The starting design is an 89-residue helical minibinder that sits against the strands and N-terminal segment of a PilZ domain-containing protein from Herminiimonas sp.

Target: MSSEQRHSLRKALKANGRLVLDRAPPLEMRTINVASDGMAISSREPVVEGAHYRVHFDIVVDGTARHVAAGARVIFCVYAGQSEFKAGLCFIDLDPPSTAAIAGFLNH

Starting design: SKKDREVVEKVLELFKKYSEKVEGTGDEEFEKLKDEAAKEVEEVFRKAGPSSEKIREMAESFARNKDELLDMFLNNGDMAEAYANSYLQ

Predicted complex (target, then binder):
């Protein structure tokens, strides 16, 4: 038997958040899921593939809201119908508090 | 086109096949299955040949972000389906 857990596991997360690109208004988004190395999101506007955004969202860990802020690169963005765009992001930086918050969320 | 649809559907079938295979795996086996999935997807693109702009774009998109796409798609079928179907529009 194996006791190892893989670090690429994703957990569903339905939270409001935003994406920030330099000198542009923040873009509202909804989270779909999160993993230690990235996340999937939904938004009503497209995001730019290859671009680097700062992402902001909250997660609940042990009943406490914790804020995540990170740099992320857009891996892809596709139109999903009904004025919805879906995008995949990989984190390009995570500070220790955000890393811990995500790790705590994924382990529950 | 009919050929484009076949290519996209084969790729999506591979994402679904490997998404089932990775259930319950640890890091080592997941990476092995990711490599296998990547090879099968690349073979689908190779056998199809780049006859349409959409299939060429899909193959190039996959090649640019192979690890990240597989990390996401093998763990989230809704995102895999959204990605693949975008090349049929």
């Amino acid at each position: 038997m194996s006791s190892e857990q893989r670090h690429s596991l994703r957990k569903a997360l339905k939270a409001n958040g935003r994406l920030v690109l330099d000198r542009a208004p923040p873009l509202e988004m909804r989270t779909i899921n999160v993993a230690s190395d990235g996340m999937a999101i939904s938004s009503r506007e497209p995001v730019v593939e290859g671009a680097h955004y700062r992402v902001h969202f909250d997660i609940v860990v042990d009943g406490t809201a914790r804020h995540v802020a990170a740099g992320a690169r857009v891996i892809f963005c596709v139109y999903a119908g009904q004025s919805e765009f879906k995008a995949g992001l990989c984190f390009i930086d995570l500070d220790p508090p955000s890393t811990a918050a995500i790790a705590g969320f994924l382990n529950h | 086109s009919k050929k484009d649809r076949e290519v996209v559907e084969k790729v999506l079938e591979l994402f679904k096949k490997y998404s089932e295979k990775v259930e319950g795996t640890g890091d080592e086996e997941f990476e092995k299955l990711k490599d296998e999935a990547a090879k099968e997807v690349e073979e689908v693109f190779r056998k199809a040949g780049p006859s349409s702009e959409k299939i060429r774009e899909m193959a190039e998109s996959f090649a640019r972000n192979k690890d990240e796409l597989l990390d996401m798609f093998l763990n989230n079928g809704d995102m895999a389906e959204a990605y693949a179907n975008s090349y049929l529009q």

The binder's third and fourth helices cover the strand bearing target Ile75 and Phe76, while its first two reach toward target Arg6, His7 and Ser8. All structures are modelled, and every gain, loss or tie in binding is computed rather than measured. Each variant is built on the best design so far, the incumbent, and compared with it.

With Glu68Val, in the third helix, computed binding goes down. Glutamate forms a salt bridge with target Arg73 and lies against target Ile75 and Cys90. Short, uncharged valine only grazes Ile75, so both charge and reach probably matter.

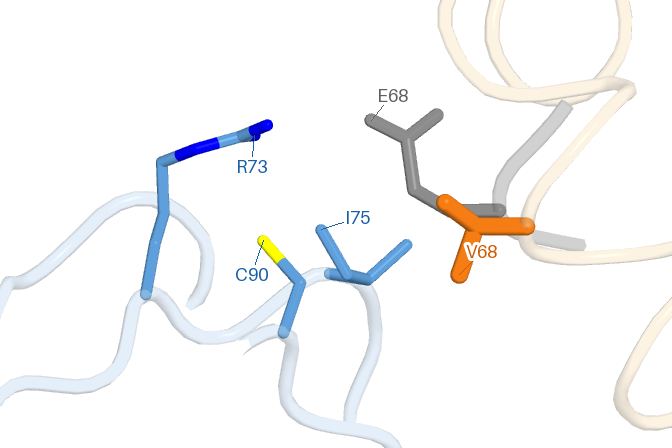
Glu68Val beside target Arg73, Ile75 and Cys90, with the old side chain gray, the new one orange and target residues blue. Here and below, any dashes link polar atoms that lie close in one sampled model; only those that persist from model to model count as bonds in the text.

Phe30Ile, in the second helix, scores below the incumbent. The ring rests on target Arg6 and Ser8, whereas isoleucine hardly reaches Ser8, and binder Val22 loses its backbone hydrogen bond to Arg6. A broad ring seems to support this segment better.

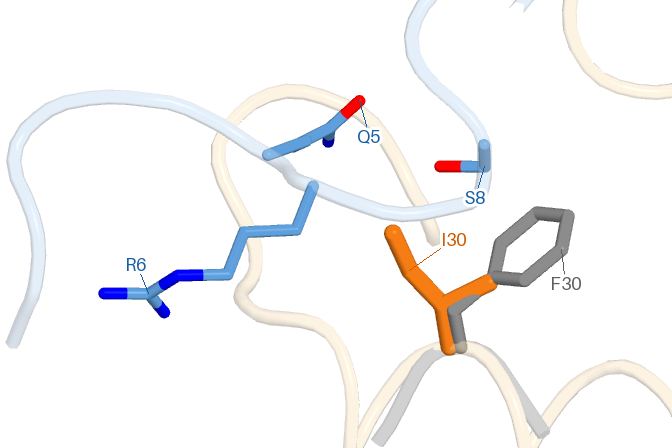
Phe30Ile with target Gln5, Arg6 and Ser8.

Asp27Tyr, in the same helix, is inferior by the score. Aspartate hydrogen-bonds to the backbone of target His7. Tyrosine gives that up and merely brushes target Gln5 and Arg6, apparently a poor trade.

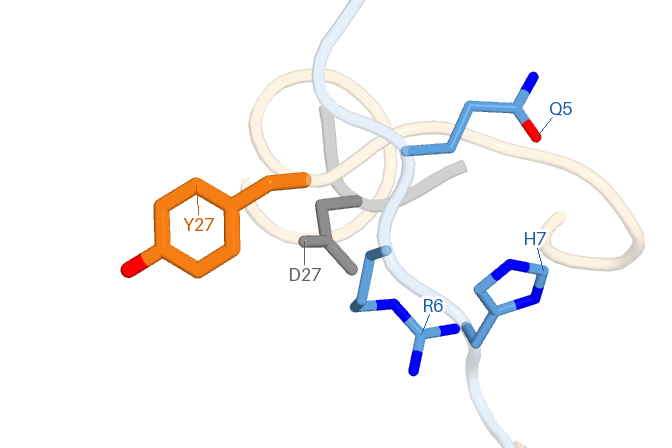
Asp27Tyr near target Gln5, Arg6 and His7.

Met79Ala, in the fourth helix, sends computed binding sharply down. Methionine nestles among target Ala40, Phe76, Lys86 and Ala87, a space a methyl group is unlikely to fill. The variant cannot be placed on the target with confidence.

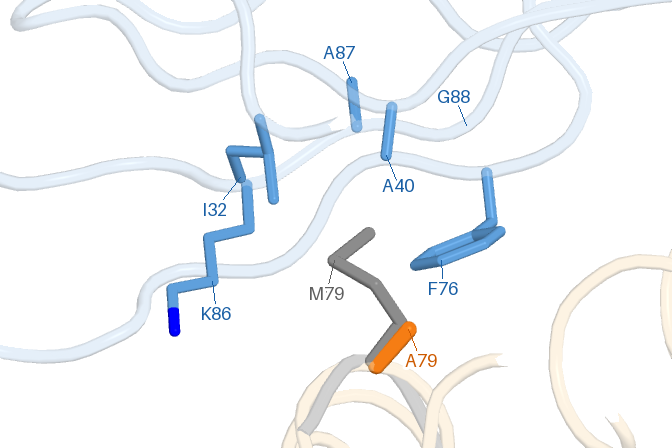
Met79Ala laid onto the earlier design's pose, with target Ala40, Phe76, Lys86 and Ala87.

Gln89Lys scores about level with the incumbent and is not kept. Neither side chain at the binder's C-terminus touches the target consistently, so the added charge seems to have no partner.

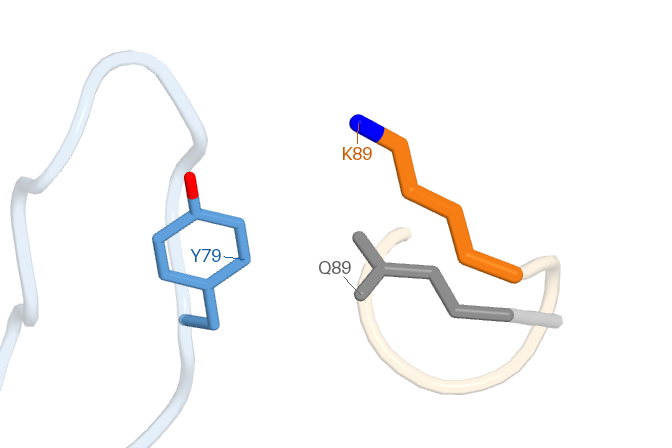
Gln89Lys and target Tyr79.

Together, Gly26His, Phe30Asn and Tyr83Ile score far below the incumbent. Originally, the loop glycine skims target Glu4 and Arg6, Phe30 rests on target Arg6 and Ser8, and Tyr83 leans on target Phe76. No reliable pose emerges. Losing both rings is a plausible cause, but the substitutions cannot be separated.

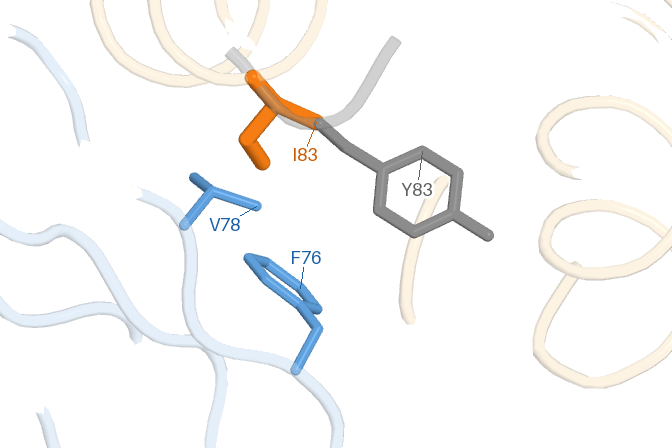
Tyr83Ile with target Phe76 and Val78.

With Asp71Asn, in the third helix, computed binding goes up, and this variant becomes the incumbent. Aspartate holds a negative charge close to target Asp37. The similarly sized, neutral amide hydrogen-bonds to it instead, probably turning repulsion into attraction.

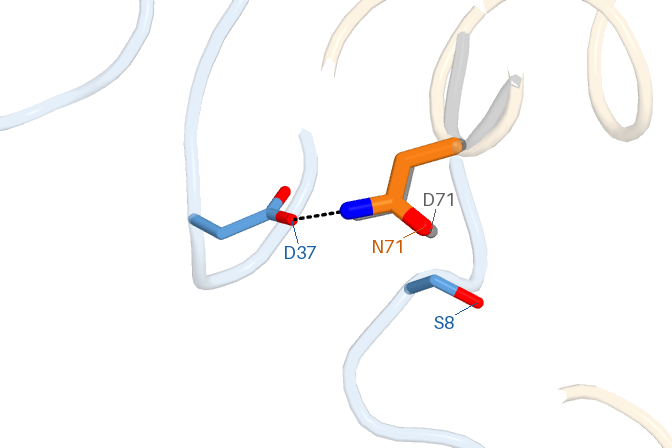
Asp71Asn beside target Ser8 and Asp37.

Met79Gly is far inferior by the score. Glycine keeps none of methionine's packing around target Ala40 and Phe76, and binder Phe30 slips off target Ser8. Glycine may also weaken the helix, but alanine's similar result points to the missing side chain.

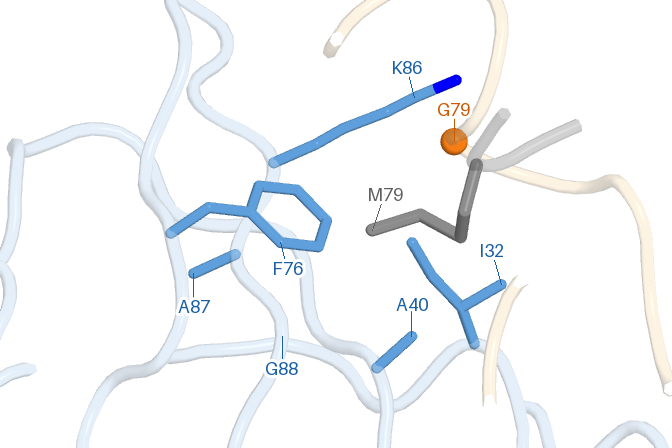
Met79Gly with target Ala40, Phe76, Lys86 and Ala87.

Thr25Val leaves computed binding essentially unchanged, so threonine stays. This loop residue hydrogen-bonds to target Arg6 through both backbone and side chain. Valine retains the backbone bond, suggesting that the hydroxyl adds little.

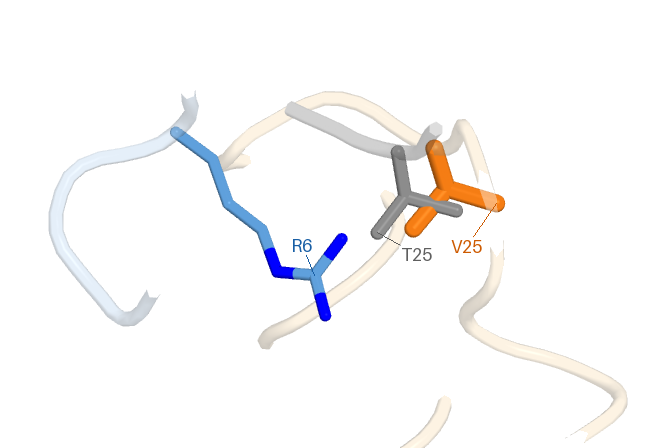
Thr25Val next to target Arg6.

The combination of Met72Ile, Phe73Leu and Asp78Glu scores above the incumbent and replaces it. Isoleucine keeps methionine's contacts with target Arg10, Phe76 and Gly88 and adds target Ile75. Leucine meets target Phe76 as phenylalanine did. Where aspartate had no lasting contact, the longer glutamate forms a salt bridge with target Lys86. Binder Asn65 loses hydrogen bonds to target Glu49 and the Ile75 backbone. This variant alone cannot apportion the credit.

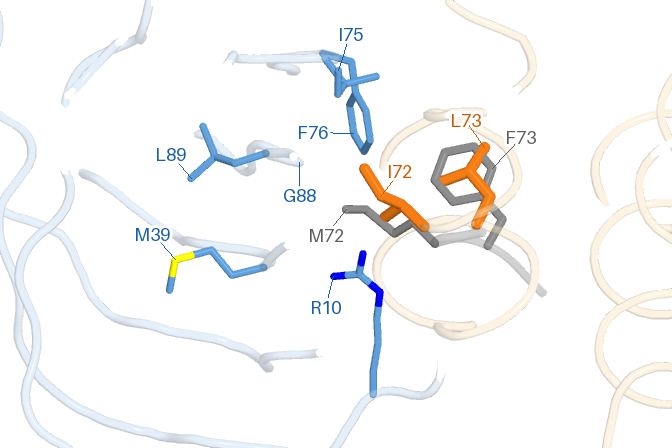
Met72Ile and Phe73Leu with target Arg10, Ile75, Phe76 and Gly88.

Under the reversion Ile72Met, computed binding goes down. Side-chain packing against target Ile75 disappears, and binder Glu78 no longer lies against target Lys86, although binder Asn65 regains its bond to the Ile75 backbone. Isoleucine therefore contributes in its own right, probably because its branched shape fits the strand better.

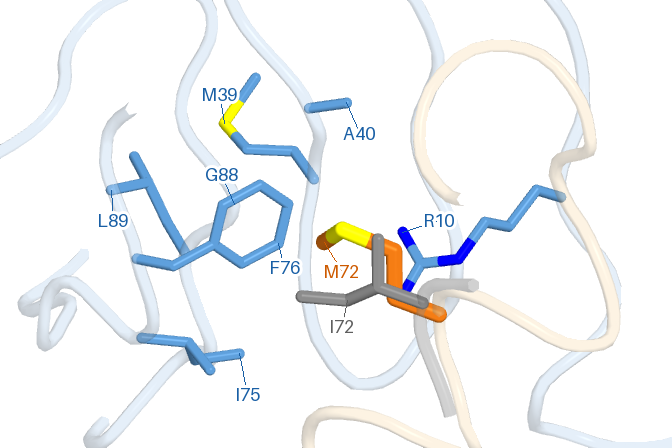
Ile72Met with target Arg10, Ile75, Phe76 and Gly88.

Leu73Tyr scores far below the incumbent. Leucine sits against target Phe76, but with tyrosine the model finds no dependable arrangement. Phenylalanine was accommodated in earlier designs, so the hydroxyl's polarity or extra length is a likelier problem than the ring.

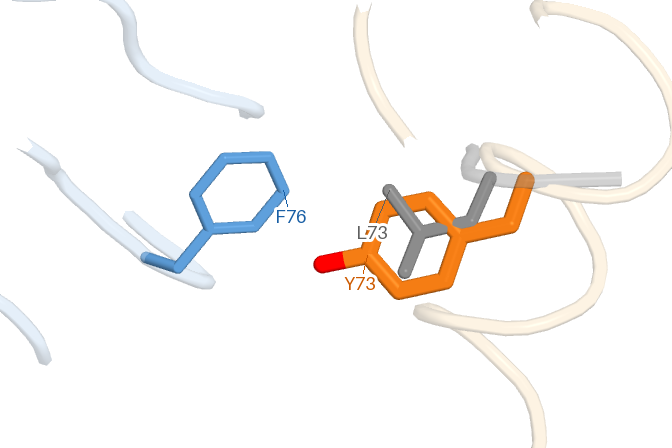
Leu73Tyr and target Phe76.

Asn75Gly, in the loop after the third helix, is superior by the score and is carried forward. Asparagine hydrogen-bonds to target Arg6 and Ser8 and lies against target Arg10; glycine has no persistent contact. Binder Val22 and Thr25 also lose backbone bonds to Arg6. In exchange, binder Phe30 settles on target His7, while binder Asn71 gains a backbone hydrogen bond to Arg10 and binder Asn76 packs against that arginine. Removing the side chain may let the target's N-terminal segment settle more favorably.

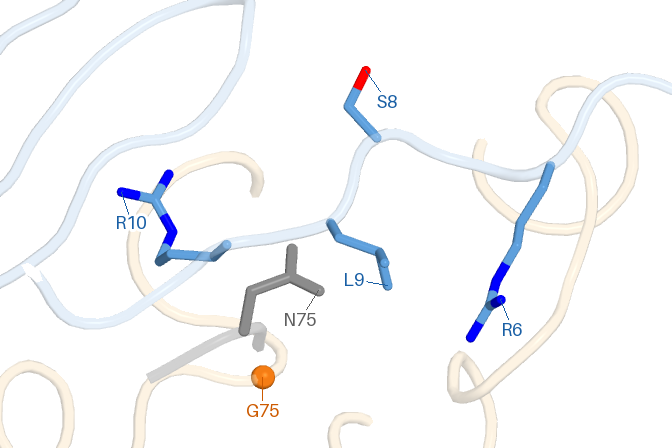
Asn75Gly with target Arg6, Ser8, Leu9 and Arg10.

With Gly26Asn, Glu78Ser and Tyr83Ile, computed binding goes steeply down. Asparagine loses glycine's faint contact with target Gln5 and His7, and serine loses the salt bridge to target Lys86. Isoleucine still meets target Phe76 and adds target Val78. The missing bridge is a reasonable suspect, though no substitution is isolated.

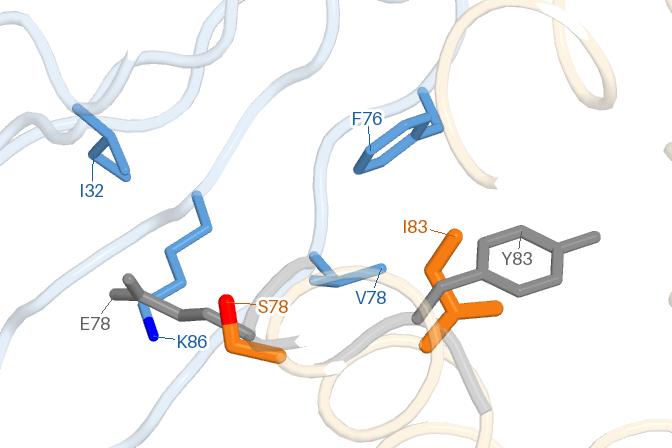
Tyr83Ile and Glu78Ser with target Phe76, Val78 and Lys86.

Gly26Val, Asn65Leu and Leu73Tyr together are much inferior by the score, and the pose is uncertain. In the incumbent, Asn65 hydrogen-bonds to target Arg73, which a leucine side chain cannot do. Leu73Tyr alone already caused a large drop, however, so little can be concluded about the other substitutions.

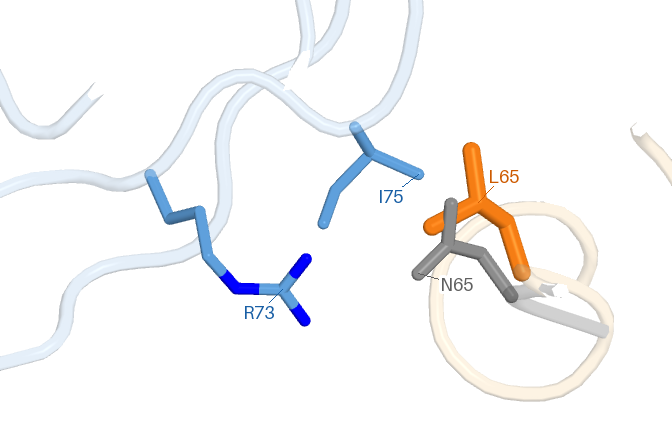
Asn65Leu laid onto the earlier design's pose, with target Arg73 and Ile75.

Glu78Phe scores below the incumbent. The ring lies against target Lys86 and reaches target Ile32, but cannot form glutamate's salt bridge. Charge pairing appears to be worth more here than added hydrophobic contact.

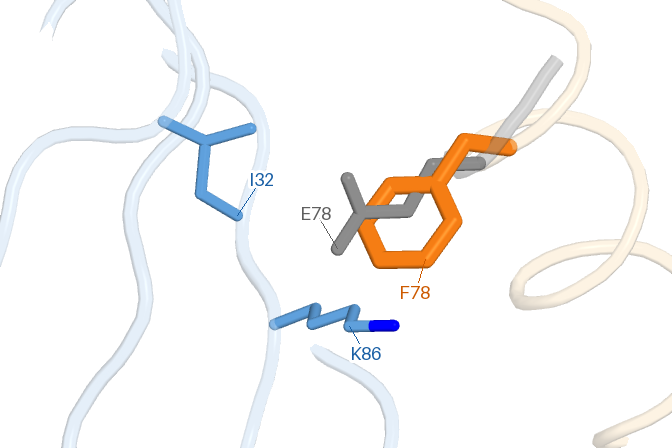
Glu78Phe with target Ile32 and Lys86.

Asp27Ser, Leu73Val and Gln89Asn roughly tie with the incumbent by the score and are not adopted. Asp27 now only skims the target's N-terminal segment, as does serine. Valine preserves the contact with target Phe76, and binder residue 89 remains peripheral. Binder Arg64 gains a salt bridge to target Glu49 while binder Leu69 leaves target Ile75, so small effects may cancel.

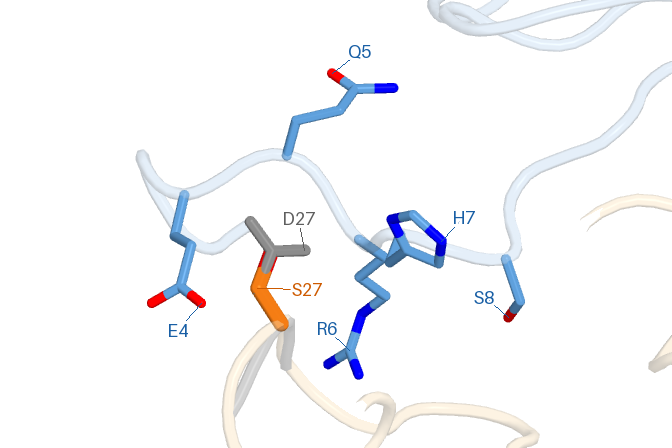
Asp27Ser near target Glu4, Gln5, Arg6 and His7.

The best design carries Asp71Asn, Met72Ile, Phe73Leu, Asn75Gly and Asp78Glu. It scores far above the start, and its interface is predicted with confidence.

Final design: SKKDREVVEKVLELFKKYSEKVEGTGDEEFEKLKDEAAKEVEEVFRKAGPSSEKIREMAESFARNKDELLNILLGNGEMAEAYANSYLQ

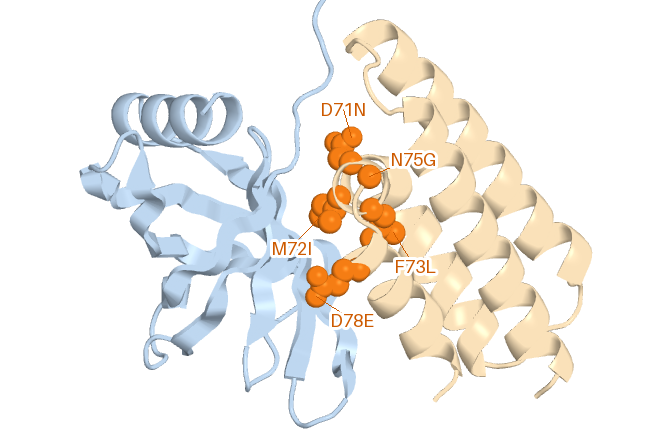
The final complex, with the target pale blue, the binder pale orange and side chains that differ from the start as orange spheres.

The predictions favor a hydrophobic cover over target Ile75 and Phe76, supplied by binder Leu69, Ile72, Leu73, Met79 and Tyr83. Binder position 79 needs a long nonpolar side chain, with alanine and glycine especially costly. Position 72 prefers isoleucine to methionine, and position 73 accommodates leucine, phenylalanine or valine but not tyrosine.

Around that core, the predictions favor glutamates at binder positions 68 and 78, paired with target Arg73 and Lys86, over the hydrophobic replacements tried. Near target Asp37, binder position 71 does better as a neutral amide than as an acid. Along the target's N-terminal segment, the preference is for a ring at binder position 30, no tyrosine at 27, and glycine at 75, where a side chain scores worse despite its hydrogen bonds. The hydroxyl of binder Thr25 and the identity of binder residue 89 appear to matter little.